The target was ribonuclease P protein component 1 from Thermoplasma acidophilum.

Target sequence: MIYLDEFTGMEVSIVDSPNRSEIGRTGLVSFETKNTLEIDTGRKRIMIPKHLRKFRINGQFVDGDLINMRPEDRLREYRRILRDLRR

Starting nanobody, numbered sequentially along the chain: EVQLVESGGGLVQPGGSLRLSCAASGYTVSDAANGWYRQAPGKGREFVAAIFIDGVIRYADSVKGRFTISRDNSKNTVYLQMNSLRAEDTAVYYCAAIVYRGEPYLYWGQGTQVTVSS

Predicted starting complex, target first:
């Protein structure tokens, strides 16, 4: 399940955002914090908030509001993530 | 036009070392993000290490302290030094690059097998 994976190094694109200029941006995840993904576009690294964004990561849809936590915390939050995905 | 060719894989005992090379052509390694990924049988591809466009280096937690990524700009080559190898490091290792040509493009090599077995 993608929601349990570390995202660093994965291909990512922004598929929805309150900032329309972000939509379509693509690259590799270079770092992940609690609240952000840093994306390397092959030209620069950009910092994108998770909140209110939707991503495609390694070809799979990821709701940014369901991963608003540190990567090491996602396994601990596993049951909550599954419950929220059912909704 | 962009090509990535991995070499240096092989069979090694646990605790051993290998150095993988990724010879790049069609772009300059210092002008892109370059990384190593691996895929074990029956598993998805996983991130191992990368040198990102601004020179920042990241490692997967499973390899920190054991693996070192580097590059040699004069040879246009990216390396992965793998020390203290374990059975769970057994995988096909791929190099990859994000190269910007008006848009980001992701390129992959063909892979090189690393087998860690006693």
């Amino acid at each position: 399940m993608i929601y349990l994976d570390e995202f660093t190094g994965m291909e990512v694109s922004i598929v929805d955002s309150p900032n329309r200029s972000e939509i379509g941006r693509t690259g590799l995840v270079s770092f992940e914090t609690k609240n952000t993904l840093e994306i390397d576009t092959g030209r620069k690294r950009i910092m994108i908030p998770k909140h209110l964004r939707k991503f495609r990561i390694n070809g799979q849809f990821v709701d940014g509001d369901l991963i608003n936590m540190r990567p090491e915390d996602r396994l601990r939050e596993y049951r909550r993530i599954l419950r929220d995905l059912r909704r | 036009e962009v090509q990535l060719v991995e070499s240096g894989g092989g069979l090694v005992q646990p605790g051993g070392s290998l150095r993988l090379s990724c010879a790049a052509s069609g772009y300059t390694v210092s002008d892109a993000a370059n990384g190593w990924y691996r895929q074990a049988p029956g598993k998805g591809r996983e991130f191992v290490a990368a040198i990102f466009i601004d020179g920042v280096i990241r490692y997967a937690d499973s390899v920190k302290g054991r693996f070192t990524i580097s590059r040699d700009n004069s040879k246009n080559t990216v390396y992965l030094q793998m020390n203290s190898l374990r059975a769970e490091d057994t995988a096909v290792y791929y190099c990859a690059a994000i190269v910007y040509r008006g848009e980001p493009y992701l390129y992959w090599g063909q892979g090189t097998q690393v087998t860690v077995s006693s």

Nothing was tested at the bench, so all structures and effects on binding here are a model's predictions.

The first mutant was R58N, in the binder's CDR2. R58 hydrogen-bonded to the backbone of target S30 and rested against target F31, although it lay near the like-charged target R45. Swapped into the starting design, R58N severely impaired predicted binding. No reliable pose emerged; asparagine may have been too short to make arginine's contacts.

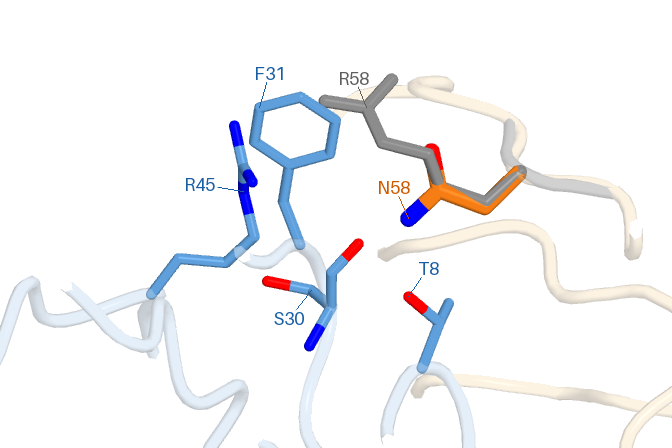
R58N beside target T8, S30, F31 and R45, with the old side chain in gray, the new one in orange and target residues in blue. Dashes in these pictures mark polar contacts in a single prediction; the description keeps to bonds found in a majority of the models.

F52L changed a CDR2 ring that lay against target V29, S30 and D40. According to the structural model, it greatly decreased binding. The mutant could not be placed with confidence, suggesting that hydrophobicity alone was insufficient and that the broad, flat ring mattered.

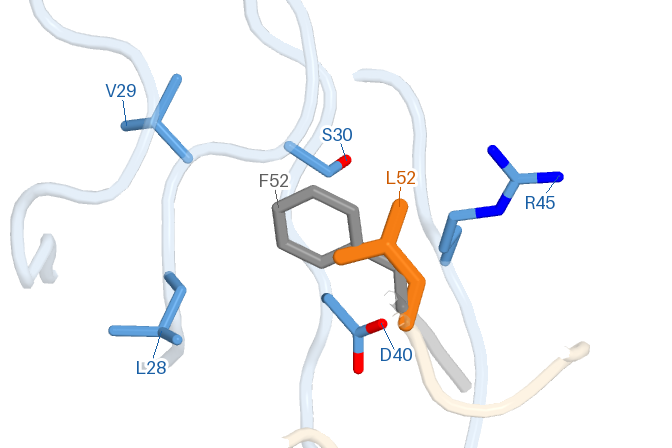
F52L beside target L28, V29, S30, D40 and R45.

V56T/Y100D altered a CDR2 valine touching target R45 and a CDR3 tyrosine lying against target G42 and R43. Per the model, binding fell far below that of the incumbent, the best design so far. With no trustworthy pose, there were no contacts to explain the loss, and neither substitution could be singled out.

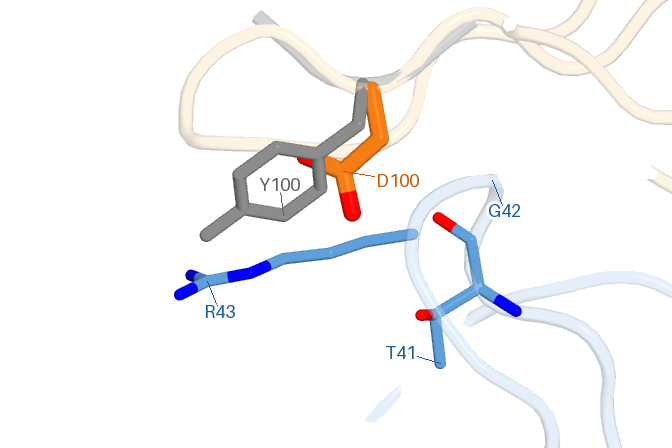
Y100D beside target T41, G42 and R43.

Y100H/L106R changed the same tyrosine along with CDR3's L106, which contacted target E11. The predicted interaction lost strength against the incumbent. Arginine might have been expected to pair with the glutamate, but the model found no convincing arrangement in which to check this.

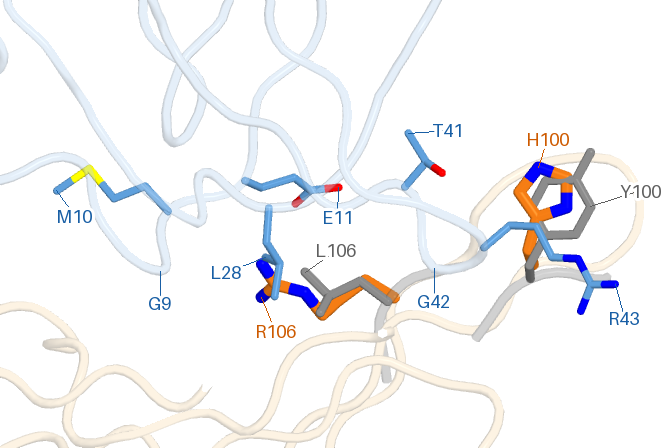
Y100H/L106R near target E11, L28, G42 and R43.

I53K/E103T paired substitutions in CDR2 and CDR3. I53 made a backbone hydrogen bond to target D40 and nestled against it and target G42, R43 and K44, while E103 had no lasting contact. When evaluated in the model, the pair hurt binding badly and left the pose uncertain. A lysine beside two basic target residues was a plausible culprit, though it was not tested alone.

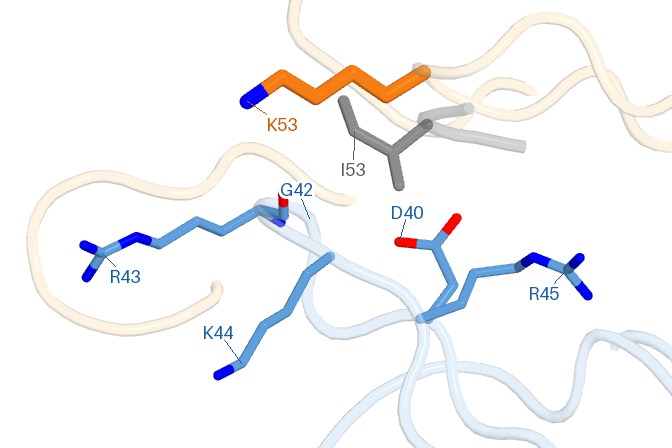
I53K beside target D40, G42, R43, K44 and R45.

R58V returned to the arginine that reached target S30 and F31. Under this substitution, predicted affinity went down sharply, and no dependable pose was found. Valine's side chain cannot donate a hydrogen bond, and losing that bond and arginine's reach probably outweighed any relief from repulsion by target R45.

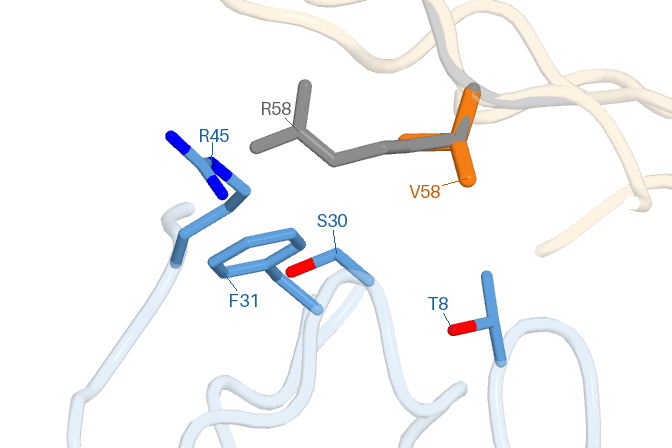
R58V beside target T8, S30, F31 and R45.

I53T/V56T put threonines in place of the isoleucine beside target D40 and the valine against target R45. Introduced into the incumbent, the pair boosted predicted binding and was carried forward. T53 kept the backbone bond to D40, added a second hydrogen bond to it, and still touched target G42 and R43, though no longer K44. T56 hydrogen-bonded to R45. Threonine keeps the branched shape of the old residues while adding a hydroxyl, which likely suited this charged patch; the credit belonged to the pair.

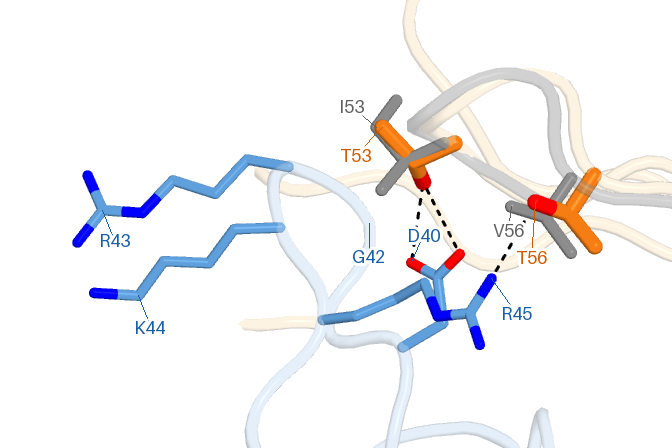
I53T/V56T beside target D40, G42, R43, K44 and R45.

Y100D/E103T replaced the tyrosine against target G42 and R43 and the glutamate that had no regular partner. According to the model, binding increased, and this mutant became the incumbent. D100 leaned on R43 and formed a salt bridge with it, while T103 stayed clear of the target. Charge pairing offered a likely reason, though removing E103 could also have contributed. The incumbent now held both V56T and Y100D, which had fared so poorly on their own as a pair, so their effect seemed to depend on the accompanying substitutions.

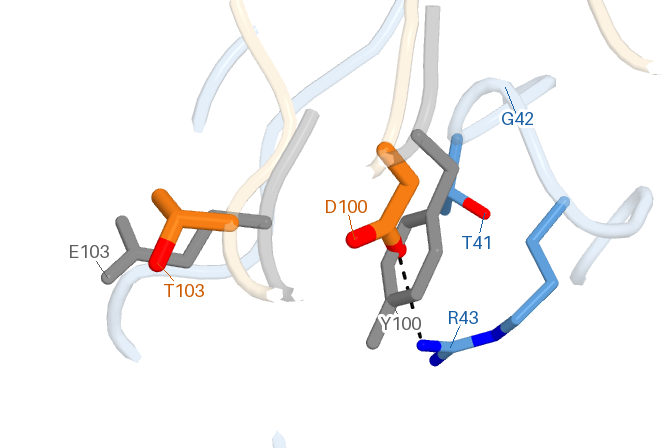
Y100D/E103T, with target T41, G42 and R43.

F52N/D54E changed the ring, which now covered target L28, V29, S30 and D40, and the CDR2 aspartate salt-bridged to target R45. Modelled binding moved downward. The nanobody adopted a different pose, with N52 touching target R86 and hydrogen-bonding to the backbones of R86 and R87, while E54 found no consistent partner. These new bonds probably reflected the loss of the original fit.

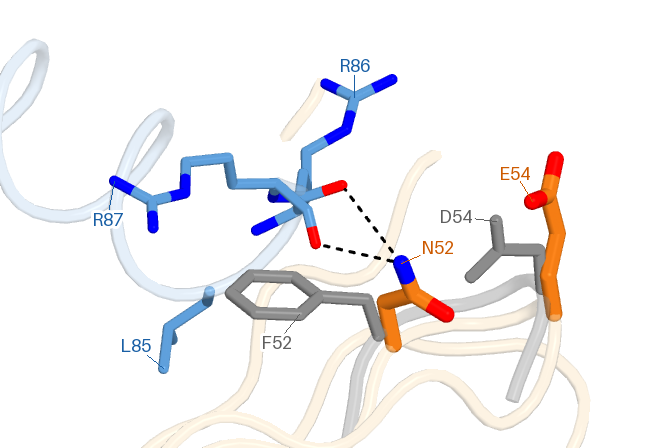
F52N/D54E, with target L85, R86 and R87.

D31Q/L106M altered a CDR1 aspartate that only grazed target G42 and the leucine against target E11. The predicted interaction kept about the incumbent's strength, and the pair was not adopted. Q31 was equally peripheral, M106 touched target E11 and L28, and binder R58 was no longer close to target R45. Both positions appeared to tolerate these modest changes.

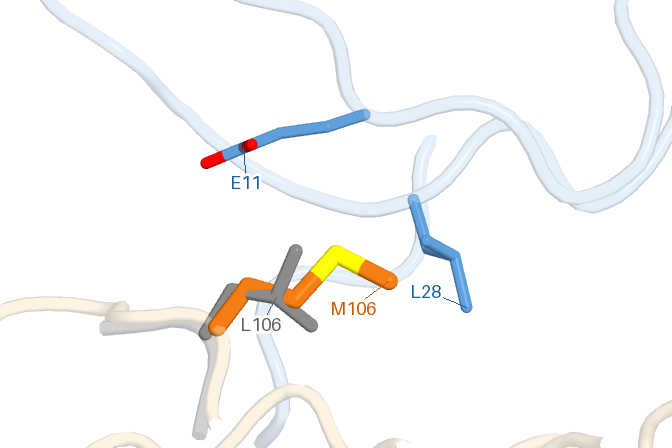
L106M beside target E11 and L28.

F52L/T56A replaced the ring over target L28, V29, S30 and D40 and the threonine bonded to target R45. On evaluation, it hurt computed binding greatly. L52 reached only S30 and D40, and A56 scarcely met R45. Binder T53 also stopped packing against D40, and binder R58 lost target F31. Since F52L alone had been very damaging, the missing ring might have accounted for much of this.

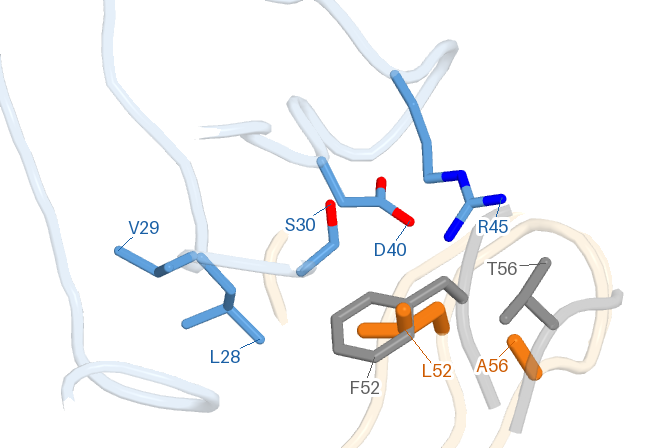
F52L/T56A beside target L28, V29, S30, D40 and R45.

R58V/P104L changed the arginine contacting target T8, S30 and F31, and a CDR3 proline resting on target T26 and T41. Predicted affinity dropped steeply, with no credible pose. R58V had done similar harm alone, so little could be learned about the proline.

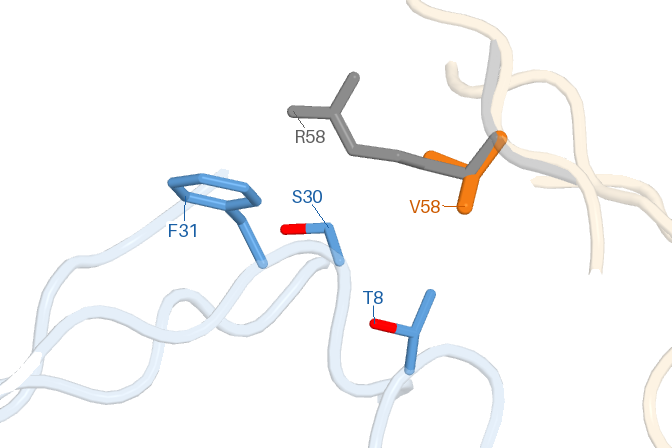
R58V beside target T8, S30 and F31.

I98F altered a CDR3 residue lying against target G27, L28, T41 and G42. Placed in the incumbent, it boosted predicted binding greatly and was kept. F98 retained all those contacts and extended to target T26, although binder T53 no longer packed on target D40, nor binder P104 on T41. Glycines leave the backbone exposed, and a flat ring probably covered this surface more fully than isoleucine could.

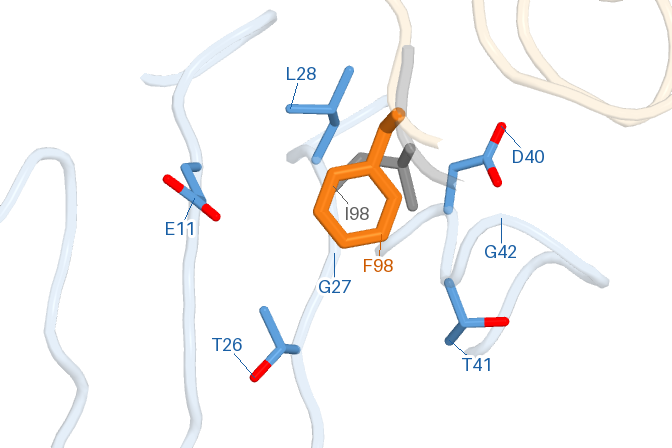
I98F among target T26, G27, L28, T41 and G42.

D54Y replaced the aspartate salt-bridged to target R45. According to the structural model, it decreased binding. Y54 lay along target R43, K44 and R45 and hydrogen-bonded to the backbone of R43, but the wider contact apparently did not repay the loss of the charge pair.

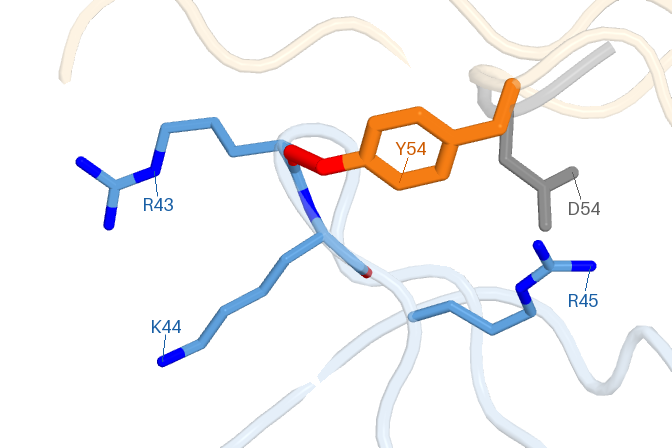
D54Y beside target R43, K44 and R45.

F52D put an acid in place of the ring spanning target L28, V29, S30 and D40. Per the model, binding moved far downward. The nanobody shifted to another pose, where D52 formed a salt bridge with target R86. At the original site, aspartate would presumably have covered little of the surface and been repelled by D40.

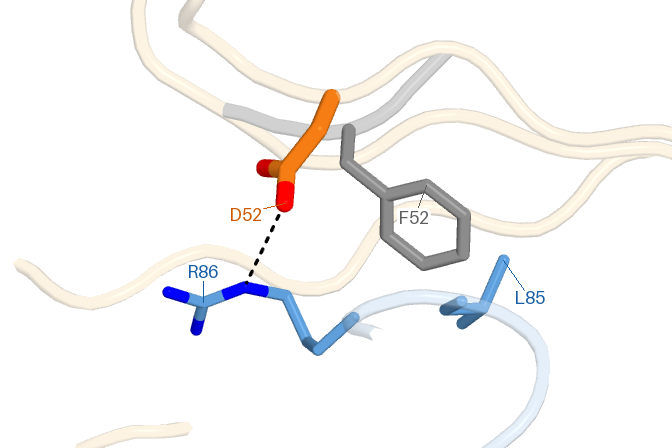
F52D, with target L85 and R86.

R58T/L106Y changed the arginine at target T8, S30 and F31, and the leucine now touching target E11 and L28. The modelled interaction lost a great deal of strength, and its geometry could not be settled. This fitted the earlier results for shorter residues at binder position 58, leaving the tyrosine's own effect unknown.

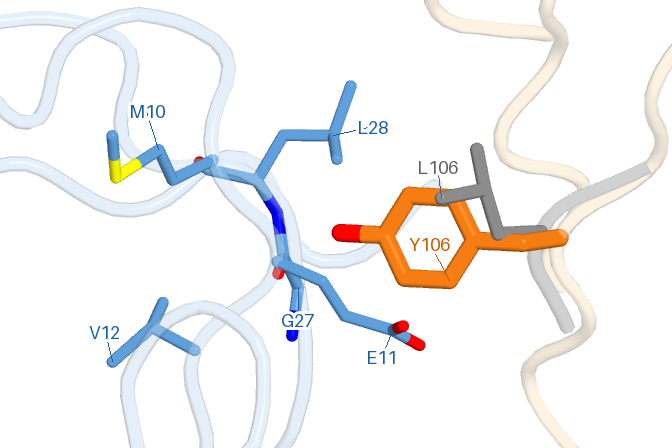
L106Y near target M10, E11, V12, G27 and L28.

T53S/D100H altered the threonine hydrogen-bonded to target D40 and the aspartate. Both touched target G42 and R43, although D100 no longer showed its salt bridge in this incumbent. When evaluated, the pair hurt predicted binding. S53 kept both hydrogen bonds and the G42 contact but lost R43, while H100 kept its contacts and gained a hydrogen bond to R43. The loss of threonine's methyl group, or of a negative charge near R43, may have been responsible.

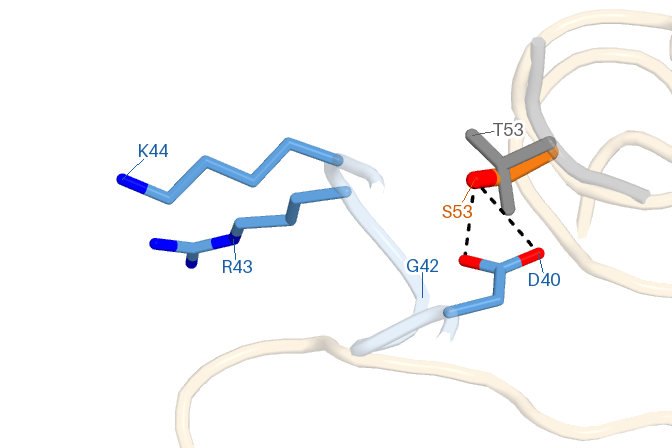
T53S beside target D40, G42, R43 and K44.

F52L/D54F replaced both the ring over target L28, V29, S30 and D40 and the acid paired with target R45. Under these substitutions, predicted affinity fell heavily, and the model offered no reliable pose. A ring at binder position 54 evidently did not make up for removing the one at 52, and it likely cost the salt bridge as well.

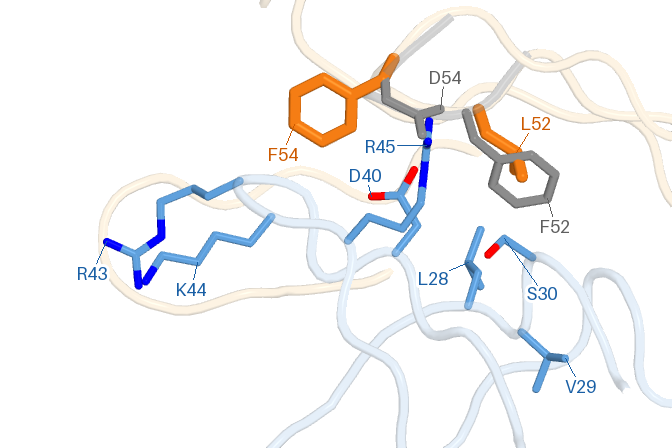
F52L/D54F near target L28, V29, S30, D40 and R45.

The best design overall was I53T/V56T/I98F/Y100D/E103T. It had a confidently modelled interface and was predicted to bind far better than the starting nanobody.

Final sequence: EVQLVESGGGLVQPGGSLRLSCAASGYTVSDAANGWYRQAPGKGREFVAAIFTDGTIRYADSVKGRFTISRDNSKNTVYLQMNSLRAEDTAVYYCAAFVDRGTPYLYWGQGTQVTVSS

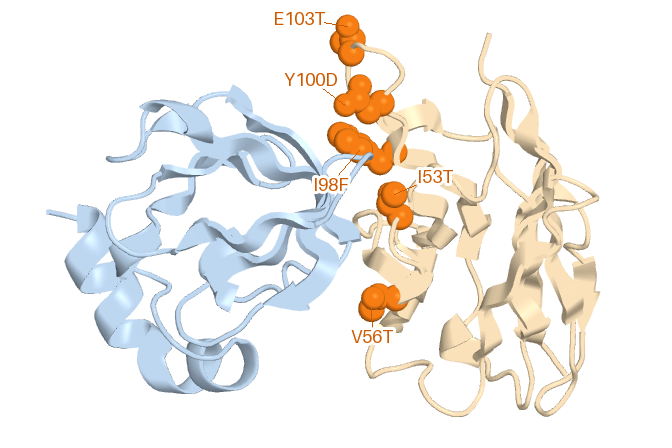
The final complex, with the target in pale blue, the binder in pale orange and the substituted side chains as orange spheres.

For this target, the predictions favored aromatic rings at binder positions 52 and 98, with F52 over target L28, V29, S30 and D40, and F98 over target T26, G27, L28, T41 and G42. They also favored keeping binder R58, long enough to bond to the backbone of target S30 while touching T8 and F31. Framework residues Y37 and F47 supplied further contact around target T8 and G9, but were never varied.

The target's charged patch appeared to want small polar or acidic partners from the binder: T53 for D40, D54 and T56 for R45, and D100 near R43. Of these, only D54 was tested by a single substitution. Binder position 106 accepted leucine or methionine against target E11 and L28. The predictions argued against smaller residues at 52 or 58, against trading the acid at 54 for a ring and, less certainly, against lysine at 53.